# Designing a nanobody against a DUF1659 protein

A binder for this site on the DUF1659 domain-containing protein of Peptococcus simiae faced mixed chemistry. Greasy side chains from a helix and neighbouring strands lay beside positively charged arginines and polar loop residues. Covering such a surface means burying hydrocarbon without stranding polar groups away from water. All structures and binding outcomes described here were computed by a predictive model, not measured.

The target sequence was: MALTLKSKRLRVAMNVGEDAKGKKRIRSRSFANINFDANESQLHSACTAVASLLTGSPDEFSLVTENVLTAG

The starting nanobody was: QVQLVESGGGLVQAGGSLRLSCAASGSSFRFNVMGWYRQAPGKQREVVATSIIGEKPDYADSVKGRFTISRDNDKNTVDLQMNNLKPEDTADYYCRALLFSIGGFFGDYWGQGTQVTVSS

Structure prediction before any mutation:
């Protein structure tokens, strides 16, 4: 059994303030078609660069992958 | 080599308008993010407006309703239409572009800046 990577995307979550009840407001953006060769450090640097071009403050950076489970 | 070149800066009276343009060399690139910073003397650099493929633009609160960012993917340009300019908009304006979905490698490119001066 093997996992074959089908897709990879970055999610950049930004804290954009608080609602009327004081709860954090989070706005997330996703960036698809990420190069599979990028290492974790490069992916984090990309998220940091994106966050620096967005209003608010960074909340969370995520790598989201989809894999096909195949017989290997 | 990707290079970003800003243009359109200058001197304008308060209440006036300017249109900044940022052109990227390397005509095949479609950037995931293109945007504008500004920095006034003695102040920290701040995000002004950002164009994100597939998303609505992101604007600093101080410019909402007055500035409009637009992108032309065929020309690889991003423009900033600045209306109802105020003296506090005086700053160096910088273009930045991020590429990480085309050809697989992360690119982070900066322009040299264009000066905007708003006189009262």
């Amino acid at each position: 059994m093997a996992l074959t990577l089908k897709s990879k995307r970055l999610r950049v979550a930004m804290n954009v303030g608080e609602d009327a009840k004081g709860k954090k407001r989070i706005r997330s953006r996703s960036f698809a078609n990420i190069n599979f060769d990028a290492n974790e450090s490069q992916l984090h640097s990309a998220c940091t660069a994106v966050a620096s071009l967005l209003t608010g403050s960074p909340d969370e950076f995520s790598l989201v992958t989809e894999n096909v489970l195949t017989a290997g | 080599q990707v290079q970003l070149v800003e243009s359109g800066g200058g001197l304008v009276q308060a209440g006036g308008s300017l249109r900044l343009s940022c052109a990227a060399s390397g005509s095949s690139f479609r950037f995931n993010v293109m945007g504008w910073y500004r920095q006034a003397p003695g102040k920290q650099r701040e995000v002004v407006a950002t164009s994100i493929i597939g998303e609505k633009p992101d604007y600093a609160d101080s410019v909402k309703g007055r500035f409009t960012i637009s992108r032309d993917n065929d020309k690889n340009t991003v423009d900033l239409q600045m209306n109802n300019l105020k003296p506090e908009d005086t700053a160096d304006y910088y273009c930045r572009a991020l590429l990480f979905s085309i050809g697989g490698f992360f690119g982070d490119y900066w322009g040299q800046g264009t000066q905007v001066t708003v006189s009262s």

Residues are numbered sequentially along each chain, not by an antibody scheme. Each round made one swap in the working design, the best nanobody up to that point, and was judged against it.

1. L98M changed Leu98 in the binder's CDR3, which rested against Ala49, Val50 and Leu53 on the target helix. The variant ranked worse and was dropped. Methionine reached the same residues, but binder Phe100 lost target Ile34, and binder Gly104 lost its hydrogen bond to target Asn35. Branched leucine may have supported the loop better than a flexible chain did.

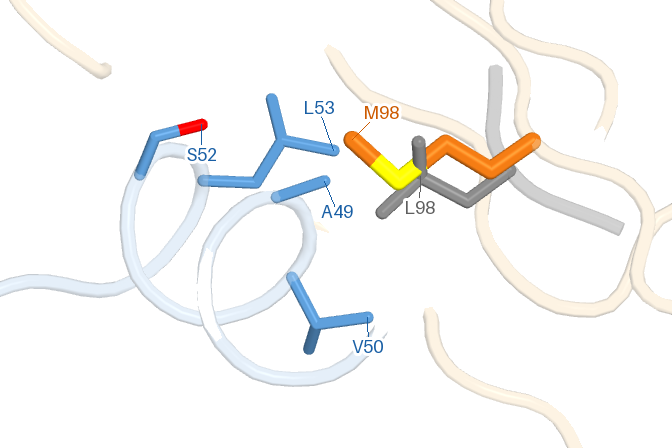
L98M beside target Ala49, Val50, Ser52 and Leu53, with the old side chain in gray, the new one in orange and target residues in blue. Throughout, dashed lines are the polar contacts of just the one model drawn; only those that persist from model to model count as bonds in the text.

2. G104F put a ring on CDR3's Gly104, whose backbone hydrogen-bonded to target Asn35. Predicted binding was essentially unchanged, so glycine stayed. Phe104 lay against target Asp37 and made a backbone hydrogen bond to Gln42, while binder Gly103 took over the bond to Asn35. The loop seemed to trade one arrangement for a comparable one.

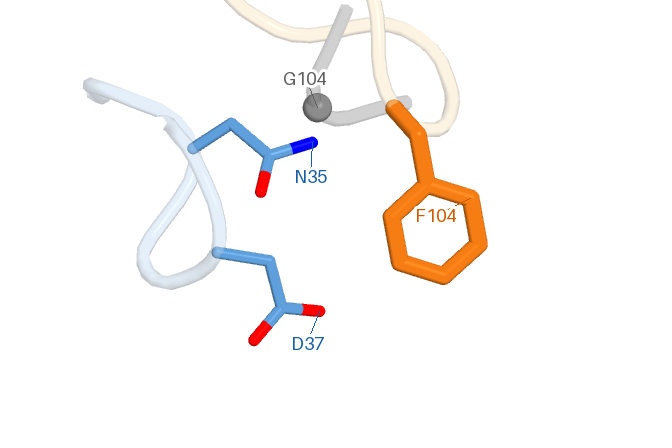
G104F with target Asn35 and Asp37, the old binder overlaid on the new pose.

3. L98E placed an acid where the binder's leucine met target Ala49, Val50 and Leu53. It scored far below the working design and was discarded. No reliable pose emerged, but burying a charge against these nonpolar side chains would probably be costly.

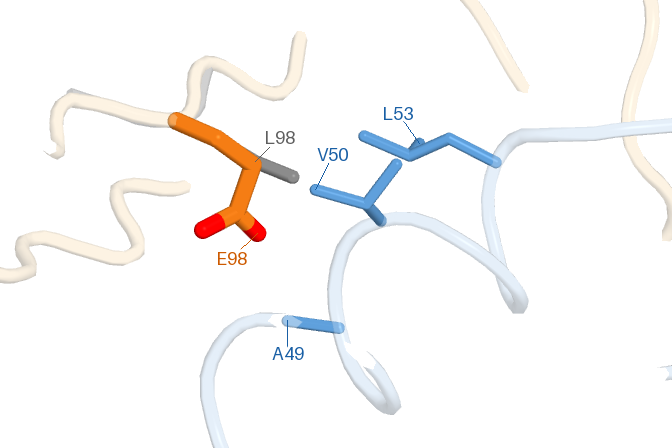
L98E with target Ala49, Val50 and Leu53.

4. N32I replaced Asn32 in CDR1, which had no consistent contact with the target. The swap was predicted to weaken binding and was not kept. The complex could not be modelled with confidence, and the contacts offered no explanation.

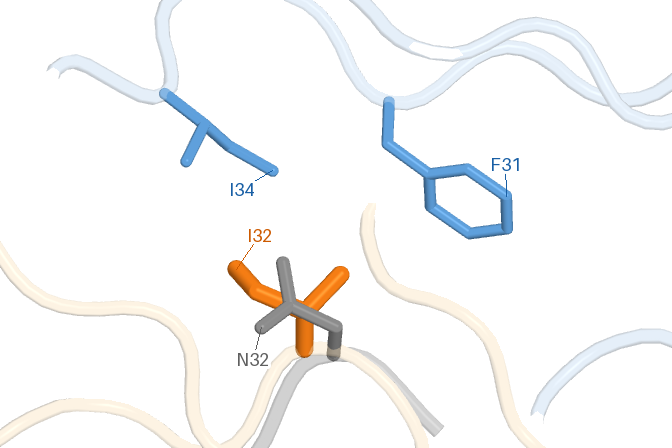
N32I with target Phe31 and Ile34.

5. Y59F removed the hydroxyl from Tyr59, a CDR2 residue that only grazed target Thr55. The variant ranked about the same, and tyrosine remained. Phenylalanine brushed Thr55 just as lightly, suggesting that the hydroxyl contributed little.

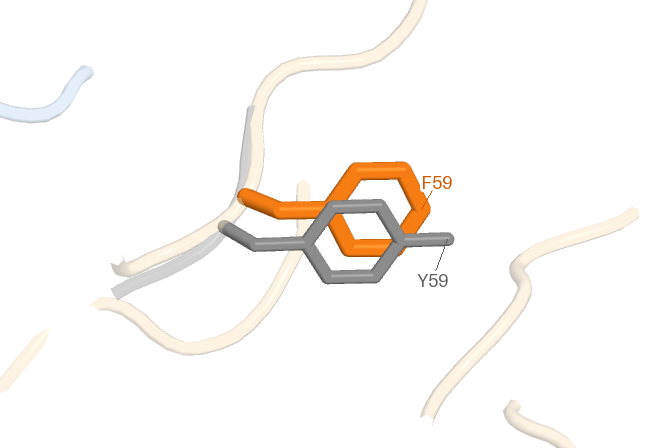
Y59F, with no target residue near enough to draw.

6. D58Y changed CDR2's Asp58, which formed a salt bridge with target Arg27, touched Leu54 and Thr55, and hydrogen-bonded to Thr55's backbone and side chain. Predicted binding was reduced, so aspartate stayed. The new pose was too uncertain to read, though a bulky neutral ring would be unlikely to reproduce that polar network.

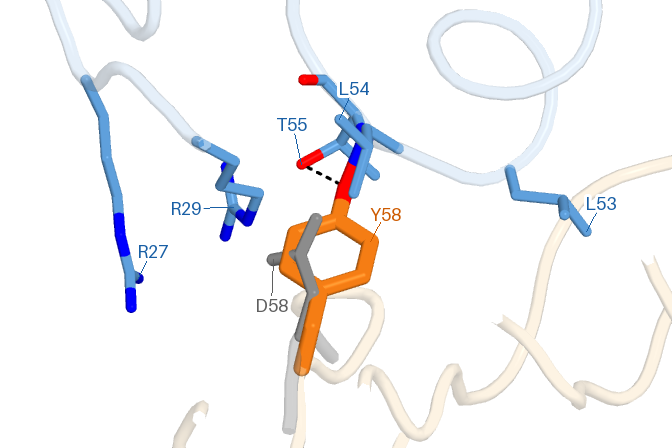
D58Y with target Arg27, Arg29, Leu53, Leu54 and Thr55.

7. I102P put proline in place of CDR3's Ile102, which had no regular partner on the target. This variant ranked better and became the working design. Pro102 only skimmed target Asn33, while binder Phe100 gained contact with target Leu10 and binder Asp58 lost its salt bridge to target Arg27. Proline restricts the backbone, so it may have held the loop in a shape that seated Phe100 more fully.

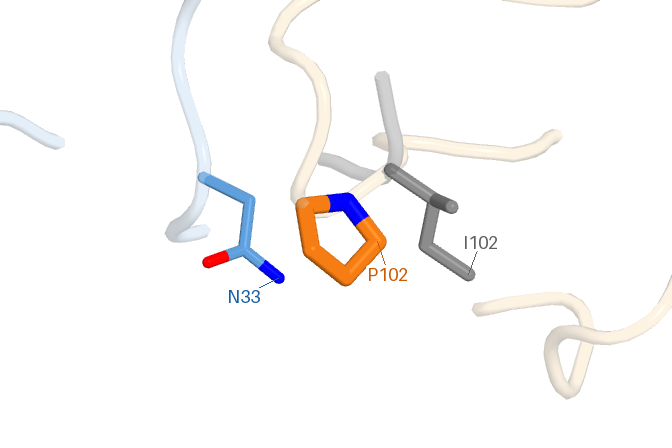
I102P with target Asn33.

8. F100Y added a hydroxyl to CDR3's Phe100, which nestled among target Leu10, Phe31, Ile34, Ala46 and Val50. The variant was predicted to bind worse and was set aside. Tyr100 hydrogen-bonded to the backbone of Ala46 and still touched Ala46 and Val50, but lost Leu10, Phe31 and Ile34. CDR2 gained polar contacts, while binder Gly104 lost its bond to target Asn35. Satisfying the hydroxyl probably drew the ring out of its hydrophobic seat.

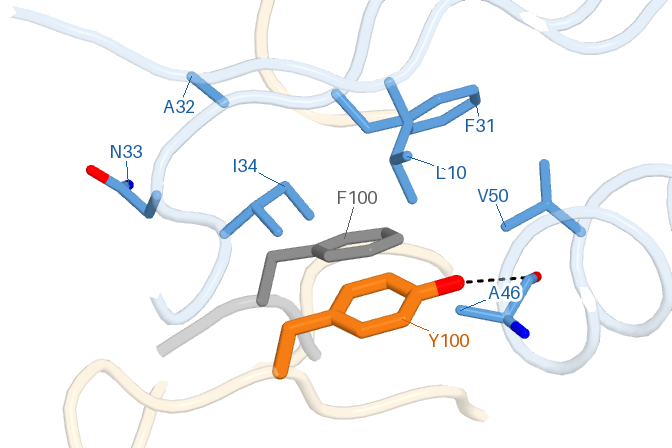
F100Y among target residues including Leu10, Phe31, Ile34, Ala46 and Val50.

9. G104S gave a small polar side chain to binder Gly104, still bonded through its backbone to target Asn35. Predicted binding improved, and the swap was carried forward. Ser104 itself hardly met Asn35, but binder Pro102 gained a backbone hydrogen bond to it. Binder Phe105 also reached target Ile34, and binder Ile52 reached target Leu54. The benefit seemed indirect, perhaps from a loop shape that neither glycine nor phenylalanine encouraged.

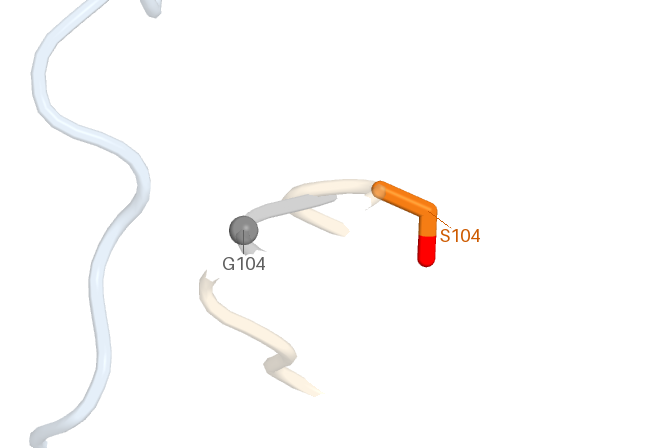
G104S, with the old binder overlaid on the new pose and no target residue close enough to show.

10. E55D shortened CDR2's Glu55, which leaned against target Arg29. The result scored above the working design and replaced it. Asp55 formed salt bridges with target Arg27 and Arg29, and the binder's framework Val47 gained contact with target Thr55. Since the charge was the same, the shorter chain probably positioned it better.

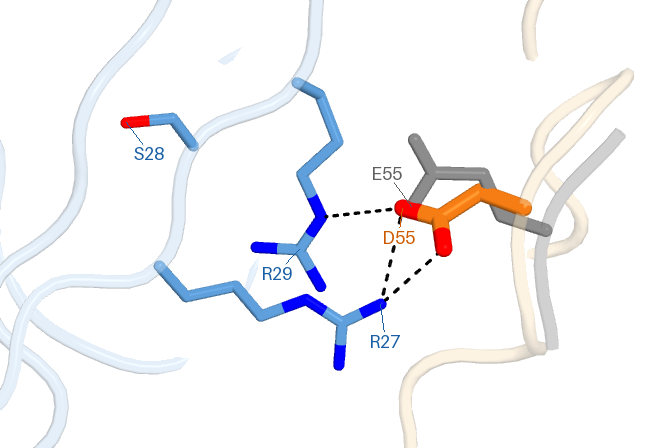
E55D with target Arg27, Ser28 and Arg29.

11. F106Y added a hydroxyl to CDR3's Phe106, which covered Ala46 and Ala49 on the target helix. It ranked worse and was not adopted. Tyr106 kept only Ala46, and binder Pro102 and Gly103 lost their backbone bonds to target Asn35, although CDR2 gained contacts. Accommodating the hydroxyl may have displaced both ring and loop.

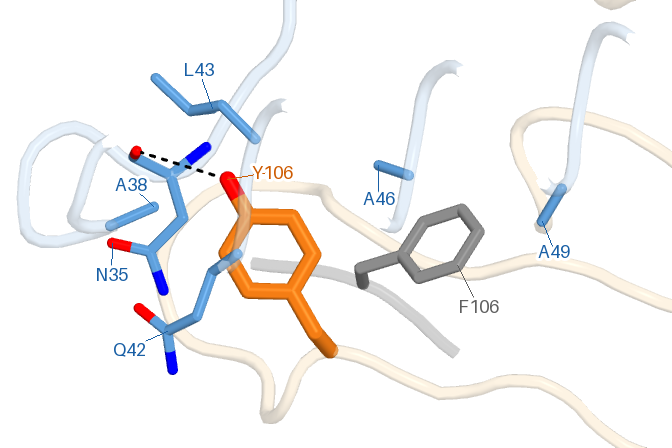
F106Y with target Asn35, Ala38, Gln42, Leu43, Ala46 and Ala49.

12. F106M exchanged the same ring over target Ala46 and Ala49 for a flexible nonpolar chain. The swap was predicted to weaken binding, so phenylalanine stayed. Met106 touched both alanines, but among other shifts, binder Gly103 lost its bond to target Asn35 and binder Asp58 lost a salt bridge it had by then formed with target Arg29. Together with the tyrosine result, this suggested a preference for a flat, wholly nonpolar side chain.

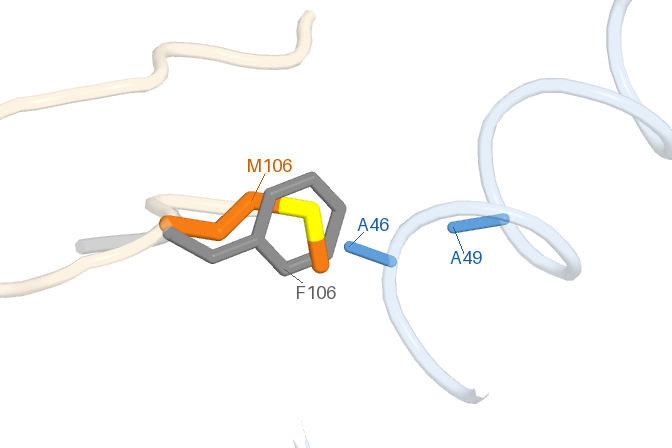
F106M with target Ala46 and Ala49.

13. F29S replaced CDR1's Phe29, which made no lasting target contact, with serine. The variant scored about level with the working design, which was retained. Ser29 likewise found no partner, and binder Gly103 lost its bond to target Asn35 at no evident cost. The ring appeared to matter little to the interface.

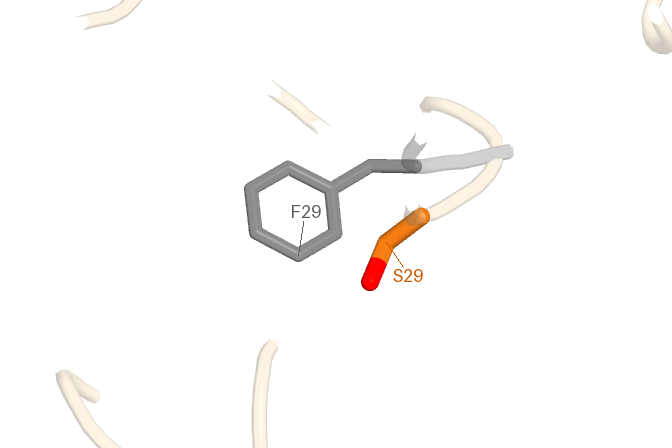
F29S, with no target residue within drawing range.

14. G35I introduced a branched side chain at CDR1's Gly35, which lay in faint contact with target Leu53. Predicted binding was greatly reduced, and glycine was kept. With no dependable pose, the cause was uncertain, but isoleucine may have filled the space that Leu53 needed or crowded neighbouring binder residues.

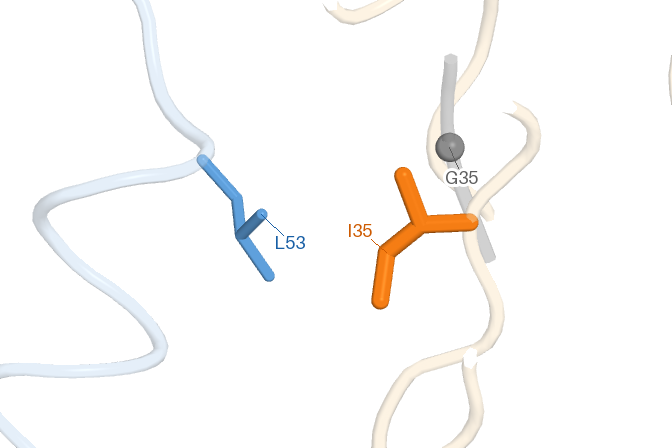
G35I with target Leu53.

15. F100I put an aliphatic side chain where binder Phe100 met target Leu10, Phe31, Ile34, Ala46 and Val50. It scored below the working design and was dropped. Ile100 reached only Phe31. Binder Phe105 also lost target Ile34 and Asn35, and binder Pro102 lost its bond to Asn35. Hydrophobicity alone seemed insufficient without the ring's reach.

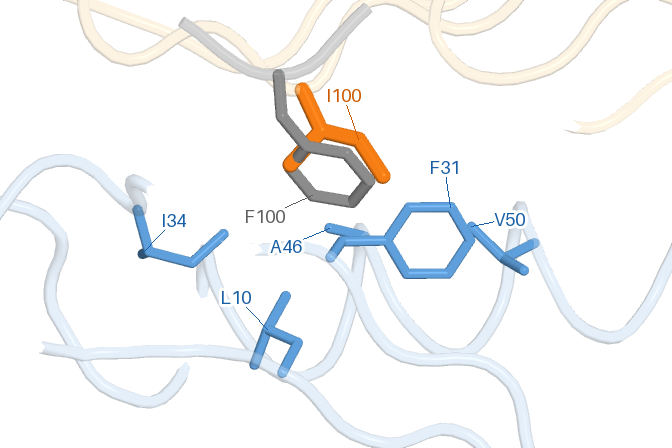
F100I with target Leu10, Phe31, Ile34, Ala46 and Val50.

16. D58N neutralized binder Asp58, which paired with target Arg29 and hydrogen-bonded to Thr55. The variant was predicted to bind worse, leaving aspartate in place. Asn58 preserved the Thr55 bonds but lacked the salt bridge, and binder Val47 slipped off Thr55. Because the two side chains are so alike in shape, the missing charge was the likely cause.

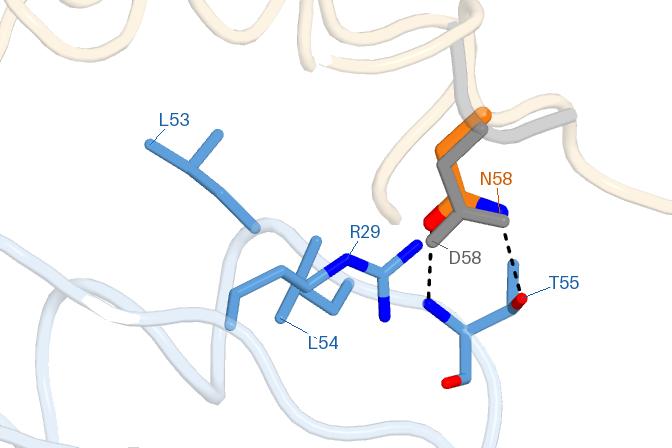
D58N with target Arg29, Leu53, Leu54 and Thr55.

The best design combined I102P, G104S and E55D. It ranked far better than the starting nanobody, and its interface was predicted with moderate confidence.

Its sequence was: QVQLVESGGGLVQAGGSLRLSCAASGSSFRFNVMGWYRQAPGKQREVVATSIIGDKPDYADSVKGRFTISRDNDKNTVDLQMNNLKPEDTADYYCRALLFSPGSFFGDYWGQGTQVTVSS

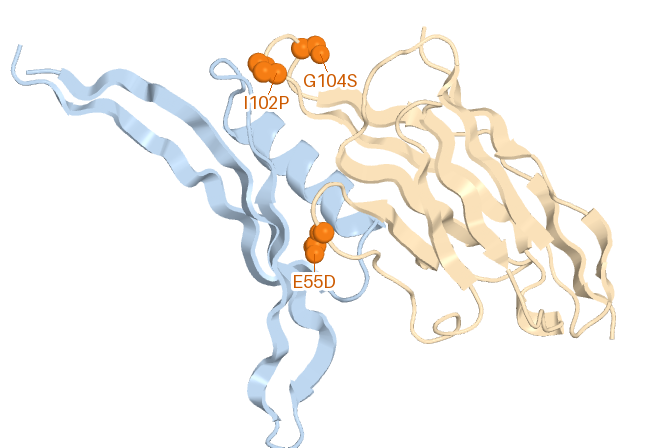
The whole final complex, with the target in pale blue, the binder in pale orange and side chains that differ from the start as orange spheres.

Against this target, the predictions favored a closely fitted nonpolar core. On the binder, that meant leucine at 98 against the helix, phenylalanine at 100 between helix and strands, and phenylalanine at 106 over the helix alanines. Binder Phe105 extended this patch, while Tyr37 and Arg96 hydrogen-bonded to target Ser52, though these binder positions were never varied.

Around the core, the predictions favored aspartates at binder positions 55 and 58, facing the target's Arg27, Arg29 and Thr55. They also favored proline at 102 and serine at 104, which probably shaped CDR3 so that its backbone met target Asn35. The changes to avoid in the binder were an acid at 98, bulk at 35, hydroxyls on the core rings, methionine or isoleucine substitutes in the core, loss of the charge at 58 and, for unexplained reasons, isoleucine at 32.